The target is bacterial pyruvate formate-lyase-activating enzyme.

Target sequence: MKGFEGNRSRIESPTSLGNKVARIHSVETFGTLDGPGIRYVIFFQGCPLRCKYCQNRDSWDPRLGSIKTLDEVEEDILRYSSFFLSSGGGLTAGGGEPLLQAEFLFSLFKRLKKRGIHTALDTSGYCSLSPAVRELLSVTDLILLDIKHSDESRHRELTGVSPAPVRAFAEYAASRKVPFWIRHVVVPGYTDDPESAERTAGFISTLPGVERVDLIPYHELGKFKWEALGQKYPLEGVKPPGKETMKMVEEIFTACGLPVAGGGGE

Starting nanobody, numbered sequentially along its chain: QVQLVESGGGLVQAGGSLRLSCAASGSIFSINMVGWYRQAPGKQRELVAAIDGGGKGYYADSVKGRFTLSRDNAKNTVYLQMNSLKPEDTAVYYCNVSLDGSYWGQGTQVTVSS

Backbone model:
């Protein structure tokens, strides 16, 4: 018995689902932080990462979620199409890791593109670049890419996985001229030192097509989901980074020529 | 956290008008997009209108041309002018910003009699 890639059981897509159904964690019909305009945001179920600050801890198990058909999902999205077309918005696929359901997403995005609806993929980039992923990228208008850390050992500590597949994904998508909005969480003790910020900014600066970089201060808002599952929150007691830290990271990114968005400095 | 208070609902005959208000406390209301939702008994809450920080409104097909949004950023208040009301508009109306949707206010009841 083998998973999607045969030898990486932690990263297996929800096999057996194919392109006819998806496992969905939740939906947000009024997303304004997940791409341009007003977005219908689908949070897909299943994630191979084990991020210490995960905001959707309950999305990890790929066997959970609501099963929906392609027709059901498309029909619900279309109820909001007037908001997309007038605002420059569309569909954002996020979640856990939507790339685990790339076959379904390809079929969905293909239908949405025929209707003139913008398609965005909100992903960690952790994948094997399967044929399904490559096809999905051909119908993806924008990637919201989470760059969590650029150092091998620190990325594994923070997320449980290697950053090498993420780098490969980003480079492939860039070669296909898919634009990026980069998201990077500033986590005290993990990503908030100047050397880490310099490495991450350096990598991002090598990618063509980066239109926006969002630097996000760590916050423990998702802690209650860990507790609801009886799990210990890995970053207990860690406070959000201070204003000086956020400014230092921003200055490093800006010095690398990156288009850092105005921060939510609240 | 921003707190939002809805007001202005009531009973009105079909064809009538109501103006709803969404008043915010907090520091960033003027740059966030604000949405109006409604929920009829036994139905899912649905987004019906939204207004961005610059004052541009976006509308569901079911209310386009009848509902108009405006905002007064100095007062941190968004207004929903509802004209040509139909019985199908009967619902509890809520406002919210695009945040984690874990928190909803009490809303304001709109009842349109035929």
């Amino acid at each position: 018995m083998k998973g999607f890639e045969g030898n990486r059981s932690r990263i297996e897509s929800p096999t057996s689902l194919g392109n006819k159904v998806a496992r969905i964690h939740s939906v947000e019909t009024f997303g304004t932080l997940d791409g341009p305009g007003i977005r219908y945001v689908i949070f897909f179920q299943g994630c191979p990462l084990r991020c210490k600050y995960c905001q959707n801890r309950d999305s990890w198990d790929p066997r959970l979620g609501s099963i929906k058909t392609l027709d059901e999902v498309e029909e619900d999205i279309l109820r909001y199409s007037s908001f997309f077309l007038s605002s420059g918005g569309g569909l954002t696929a996020g979640g856990g890791e939507p790339l685990l359901q790339a076959e379904f997403l390809f079929s969905l995005f293909k239908r949405l593109k025929k209707r003139g609806i913008h398609t965005a993929l909100d992903t960690s980039g952790y994948c094997s670049l399967s044929p399904a992923v490559r096809e999905l990228l051909s119908v993806t208008d924008l990637i919201l890419l989470d760059i969590k850390h650029s150092d091998e050992s620190r990325h594994r500590e923070l997320t449980g996985v290697s950053p090498a597949p993420v780098r490969a994904f980003a480079e492939y998508a860039a070669s296909r001229k898919v634009p990026f909005w980069i998201r990077h969480v500033v986590v005290p003790g993990y990503t908030d030192d100047p050397e880490s910020a310099e490495r991450t900014a350096g990598f991002i600066s090598t990618l063509p097509g980066v239109e926006r970089v969002d630097l996000i201060p760590y916050h423990e808002l998702g802690k209650f989901k860990w507790e609801a599952l009886g799990q210990k929150y890995p970053l207990e007691g860690v406070k959000p980074p201070g204003k000086e830290t956020m400014k230092m990271v921003e200055e490093i990114f800006t010095a690398c020529g990156l288009p850092v968005a105005g921060g939510g400095g609240e | 956290q921003v707190q939002l208070v809805e007001s202005g609902g009531g009973l009105v005959q079909a064809g009538g008008s109501l103006r709803l208000s969404c008043a915010a406390s907090g520091s960033i209301f003027s740059i966030n997009m604000v949405g109006w939702y409604r929920q009829a008994p036994g139905k899912q809450r649905e987004l019906v209108a939204a207004i961005d920080g610059g004052g541009k409104g976006y509308y569901a097909d079911s209310v386009k041309g009848r509902f108009t949004l405006s905002r007064d950023n100095a007062k941190n208040t968004v207004y929903l002018q509802m004209n040509s009301l139909k019985p199908e508009d009967t619902a509890v109306y809520y406002c919210n910003v695009s945040l984690d949707g874990s928190y909803w206010g009490q809303g304001t009841q709109v009842t349109v009699s035929s």

All structures here, and all verdicts on whether a mutation helps, harms or spares binding, are computed rather than measured.

The first candidate changes alanine 50 to glycine in the binder's CDR2. It is predicted to bind worse than the starting design, which serves as the reference until a candidate improves on it. The methyl group of Ala50 rests against the target's Phe30, and without it the complex cannot be modelled with confidence. Glycine probably leaves a gap beside the ring, and it may also loosen the backbone. Alanine stays.

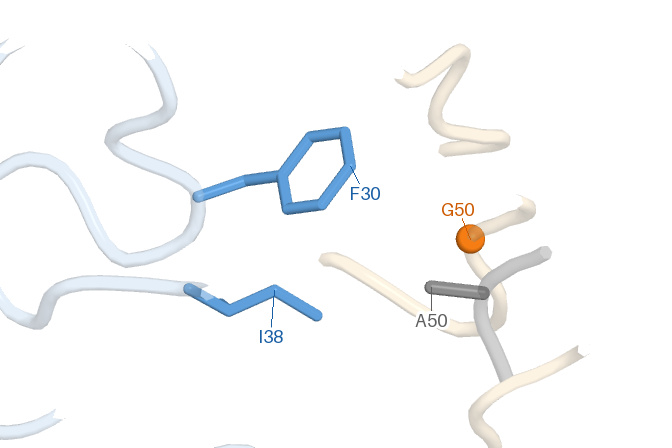
Alanine 50 to glycine, with the old side chain in gray, the new residue in orange, and the target's Phe30 and Ile38 in blue. Only one of the repeated predictions is pictured each time, with dashes for its possible hydrogen bonds; the text follows the consensus of the predictions, so the two can differ.

Mutating tyrosine 58 to threonine, also in CDR2, is expected to give a much weaker binder. In the reference, the tyrosine lies against the target's Ile38 and the helix residues Phe83, Ser86 and Ser87. The candidate has no reliable placement on the target, plausibly because a short, branched side chain cannot span the surface that a flat ring covers. The mutation is dropped.

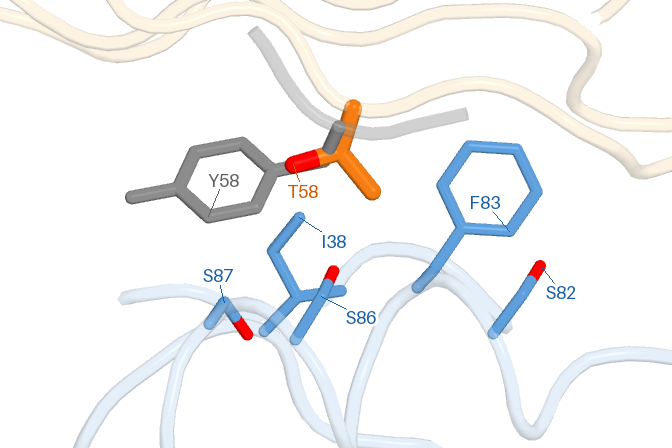
Tyrosine 58 to threonine, beside the target's Ile38, Phe83, Ser86 and Ser87.

The next candidate changes glycine 35 to isoleucine in CDR1 and is predicted to bind far worse. Gly35 only grazes the target's Phe30, which might suggest room for a hydrophobic side chain. Yet isoleucine leaves the binding mode uncertain. A likely reading is that the absence of a side chain makes room for the target's ring or for neighbouring binder residues. Glycine is retained.

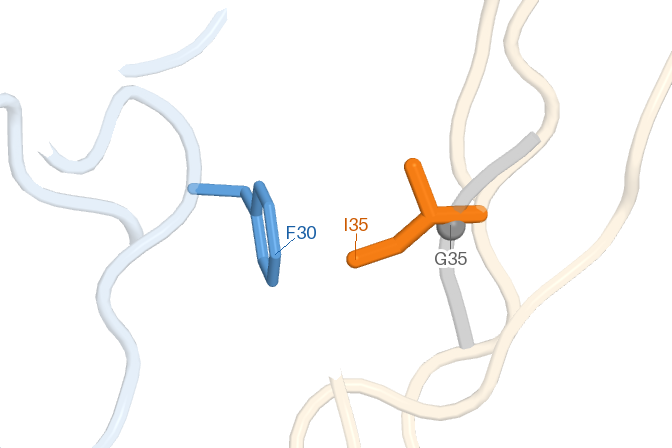
Glycine 35 to isoleucine, next to the target's Phe30.

With serine 98 to alanine, in CDR3, predicted binding is essentially unchanged. Ser98 sits against the target's Phe30 and Thr32, hydrogen bonding to their backbone and to the threonine side chain. Alanine keeps the packing and gives up the bonds. They therefore seem to add little, as often happens when a polar group merely trades water for a protein partner. With no gain, the reference keeps serine.

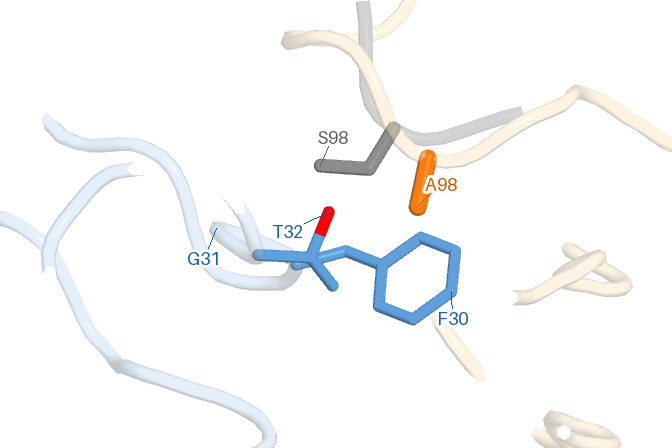
Serine 98 to alanine, with the target's Phe30, Gly31 and Thr32.

A candidate carrying tyrosine 58 to arginine is expected to be a far weaker binder. No dependable arrangement replaces the ring's contacts with the target's Ile38, Phe83, Ser86 and Ser87. Arginine has the reach that threonine lacks, but it is flexible and charged, so the two results together suggest that this patch prefers a flat, largely nonpolar partner. The reference stands.

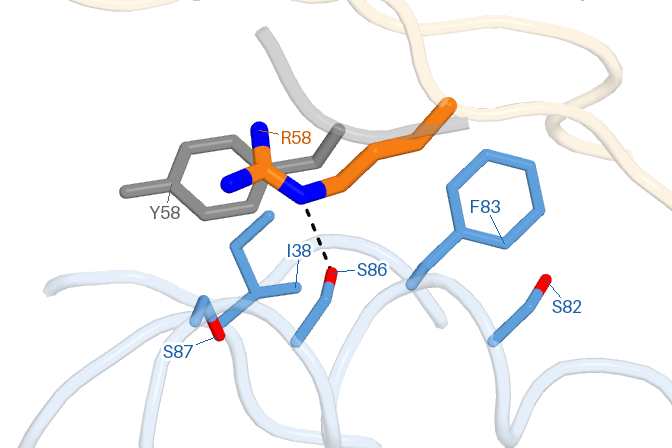
Tyrosine 58 to arginine, facing the target's Ile38, Phe83, Ser86 and Ser87.

Alanine 50 to tryptophan and serine 98 to aspartate are made together, and the pair is predicted to bind much worse. Both original residues touch the target's Phe30, and neither replacement can be placed with confidence. Tryptophan may crowd a space suited to a methyl group, while aspartate may bring a charge too close to backbone carbonyls. Either could account for the loss, and neither is kept.

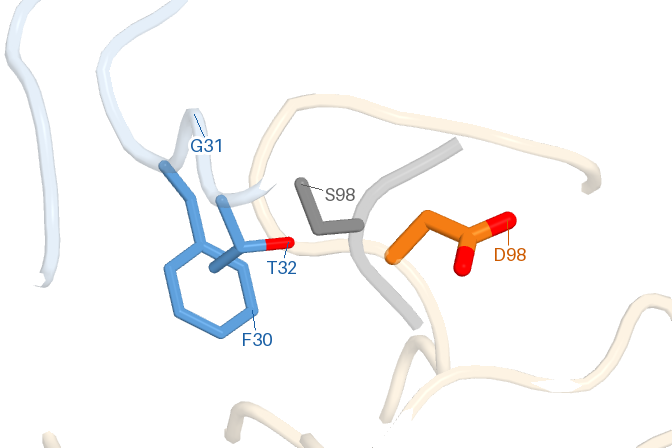
Serine 98 to aspartate, with the candidate laid onto the reference's pose near the target's Phe30, Gly31 and Thr32.

Combining tyrosine 58 to phenylalanine with serine 98 to leucine is expected to weaken binding greatly. The reference's contacts, from position 58 to the target's helix and from position 98 to its Phe30 and Thr32, give way to an uncertain complex. Phenylalanine preserves the ring, whereas leucine puts a branched, nonpolar group where a hydroxyl met the target's loop. Chemistry makes leucine the likelier cause, but this candidate cannot separate the two, and it is set aside.

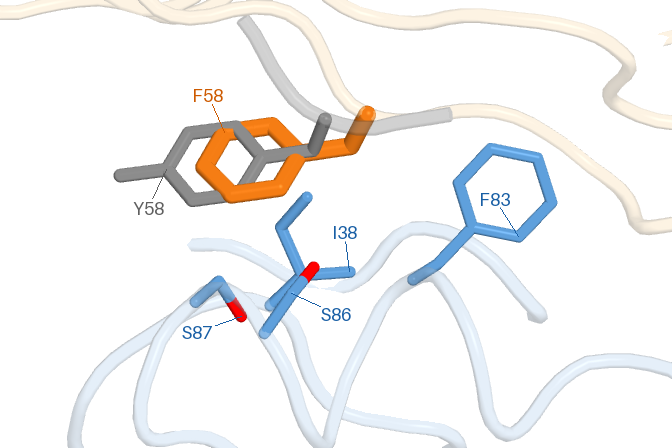
Tyrosine 58 to phenylalanine, against the target's Ile38, Phe83, Ser86 and Ser87.

The next candidate joins serine 27 to asparagine in CDR1 with tyrosine 59 to leucine in CDR2, and it is predicted to bind worse. Position 27 has no lasting contact with the target before or after. Position 59 hydrogen bonds to the target's Ser82 through its backbone, and leucine preserves that bond. The contacts do not explain the loss. Both mutations are discarded.

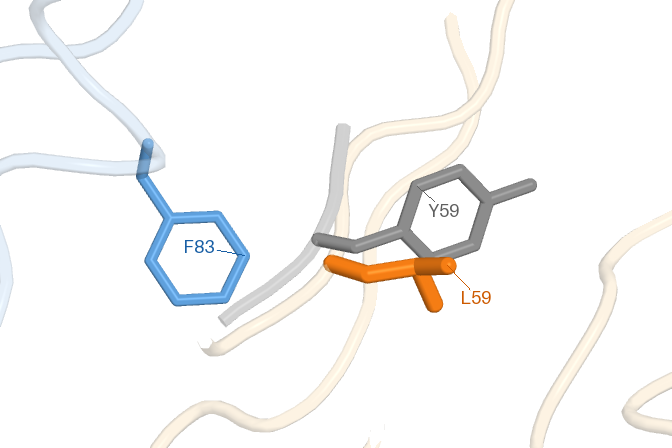
Tyrosine 59 to leucine, near the target's Phe83.

Changing glycine 35 to valine is expected to yield a much weaker binder. The light touch of Gly35 on the target's Phe30 is again replaced by a complex too uncertain to interpret. Valine is smaller than isoleucine, but both branch right next to the backbone, which supports the idea that there is little room here. Gly35 remains.

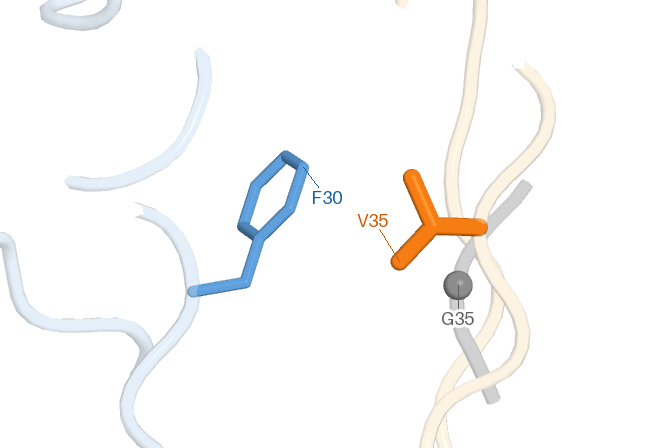
Glycine 35 to valine, beside the target's Phe30.

Tyrosine 58 to phenylalanine is now paired with asparagine 96 to glutamine in CDR3, and the candidate is predicted to bind about as well as the reference. Phe58 covers the same target residues as tyrosine, so the hydroxyl appears dispensable. The longer Gln96 settles against the target's Phe30, which asparagine only brushes. In the binder's framework, Tyr37 gains a hydrogen bond to the target's Thr29, and Leu47 reaches the target's Tyr80. However, the binder's Ser98 loses its packing on the target's Phe30 and Thr32 and its bond to the threonine side chain. The gains and losses may cancel, and the reference is unchanged.

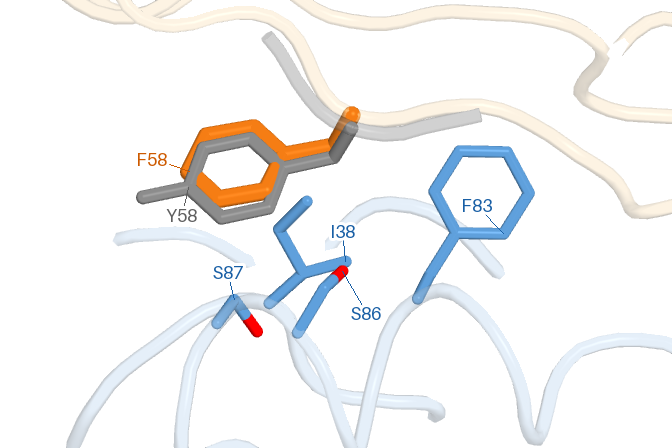
Tyrosine 58 to phenylalanine, with the target's Ile38, Phe83, Ser86 and Ser87 around it.

When tyrosine 58 to phenylalanine comes with leucine 99 to serine in CDR3, the result is predicted to bind better. Phe58 again keeps the ring's contacts. Leu99 hardly reaches the target's Glu28, whereas Ser99 lies against the target's Leu33, hydrogen bonds to the backbone of its Thr32, and pairs backbone to backbone with its Phe30. A small polar residue may let CDR3 fit more closely along this target loop. The new contacts point to position 99, although that mutation is not tested alone. Both mutations are carried forward in the new reference.

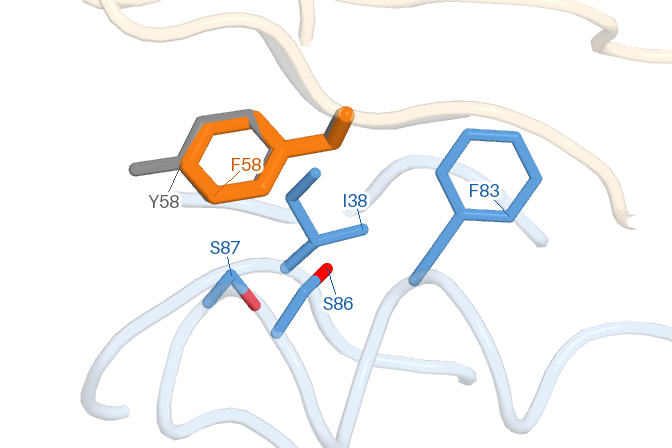
Tyrosine 58 to phenylalanine, alongside the target's Ile38, Phe83, Ser86 and Ser87.

On this reference, serine 98 to lysine is expected to make a stronger binder. Serine touches the target's Phe30 and Thr32 and hydrogen bonds to the latter. Lysine instead extends along the target's Leu33 and Glu28 and forms a salt bridge with the glutamate. Its hydrocarbon stem and charged tip seem well matched to a nonpolar residue beside an acidic one. The binder's Tyr37 also gains hydrogen bonds to the target's Glu28 and Thr29, while its Ser99 loses the bond to the backbone of the target's Thr32. This candidate becomes the reference.

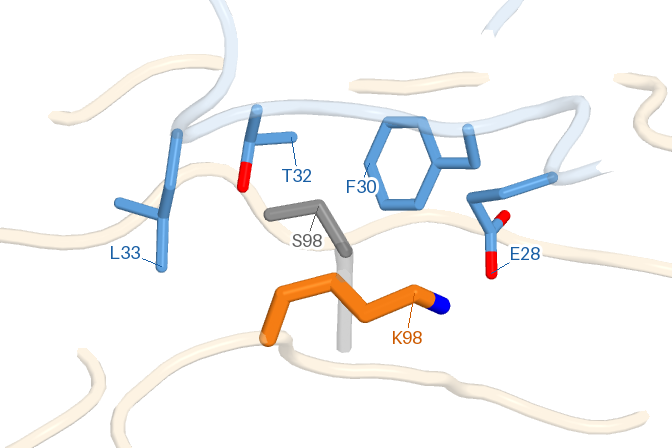
Serine 98 to lysine, among the target's Glu28, Phe30, Thr32 and Leu33.

A candidate with alanine 50 to serine and serine 99 to lysine is predicted to bind far worse. In the reference, Ala50 meets the target's Phe30, and Ser99 now only skims the target's Leu33. The mutated complex is too uncertain to show new contacts. A hydroxyl may be unwelcome against the phenyl ring, or a second lysine beside the binder's Lys98 may disturb CDR3. The effects cannot be told apart, and neither mutation is adopted.

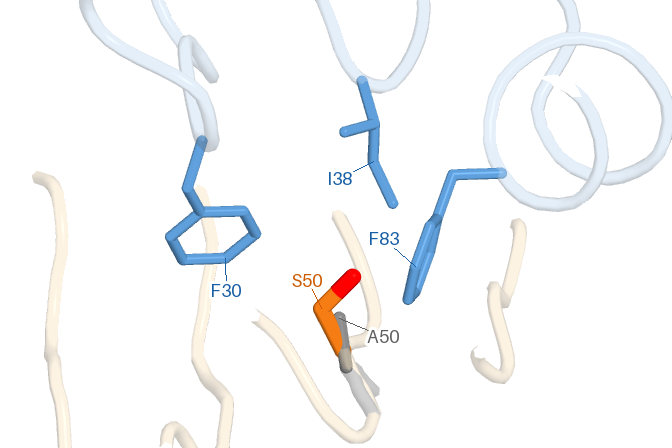
Alanine 50 to serine, with the candidate laid onto the reference's pose near the target's Phe30, Ile38 and Phe83.

Tyrosine 59 to arginine together with serine 99 to histidine is expected to produce a much weaker binder. The reference has a backbone hydrogen bond from Tyr59 to the target's Ser82 and a faint contact from Ser99 to the target's Leu33, while the candidate has no trustworthy binding mode. Arginine could in principle make the same backbone bond, so the contacts offer little explanation. Tyrosine may support the local fold, or position 99 may need to be small. The reference is retained.

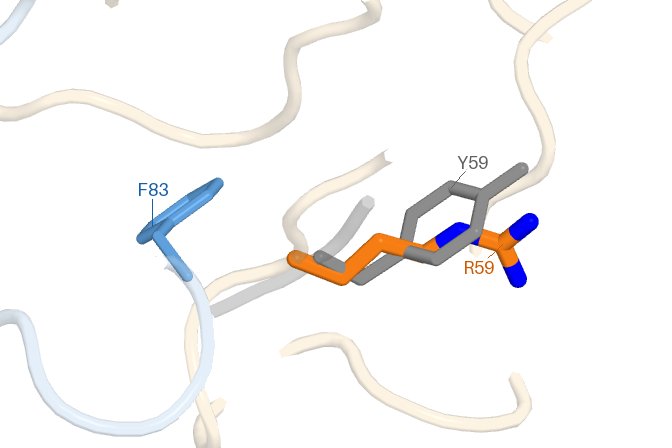
Tyrosine 59 to arginine, with the candidate laid onto the reference's pose near the target's Phe83.

The best design overall carries tyrosine 58 to phenylalanine, serine 98 to lysine and leucine 99 to serine. It is predicted to bind far better than the starting nanobody, and its interface is modelled with confidence.

Final sequence: QVQLVESGGGLVQAGGSLRLSCAASGSIFSINMVGWYRQAPGKQRELVAAIDGGGKGFYADSVKGRFTLSRDNAKNTVYLQMNSLKPEDTAVYYCNVKSDGSYWGQGTQVTVSS

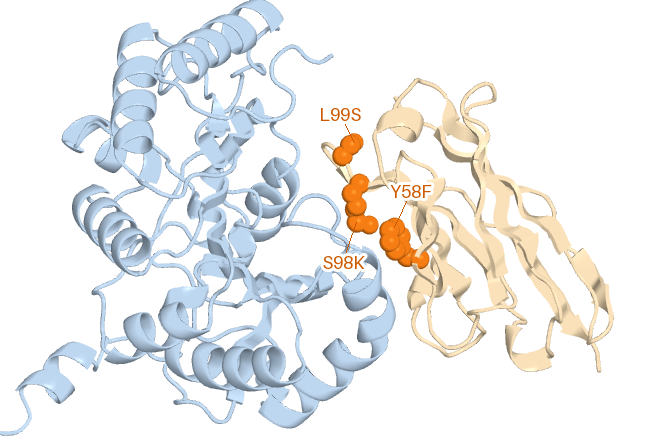
The whole final complex, with the target in pale blue, the binder in pale orange, and the side chains that differ from the start as orange spheres.

For this target, the predictions favor a binder that fits closely around Phe30 and covers the nearby Ile38 and Phe83. The binder's Met33, Tyr37, Leu47 and Ala50 surround the target's Phe30, while its Leu47, Phe58 and Ala60 meet the target's Phe83. Binder position 58 does best with an aromatic ring, position 50 with alanine, and position 35 with glycine.

Polar contacts complete the modelled interface. Lysine is favored at binder position 98, where it pairs with the target's Glu28, and the best design has a small serine next to it at 99. The binder's Tyr37 hydrogen bonds to the target's Glu28, Thr29 and Phe30 backbone. Along the target's helix, the backbone of Ser86 bonds to the binder's Lys56, and Ser82 bonds to the backbone of the binder's Tyr59.

In the binder, the predictions disfavor branched side chains at 35, glycine at 50, and threonine or arginine at 58. Tryptophan or serine at 50, leucine or arginine at 59, aspartate or leucine at 98, and lysine or histidine at 99 also call for caution, though each is seen only alongside another mutation.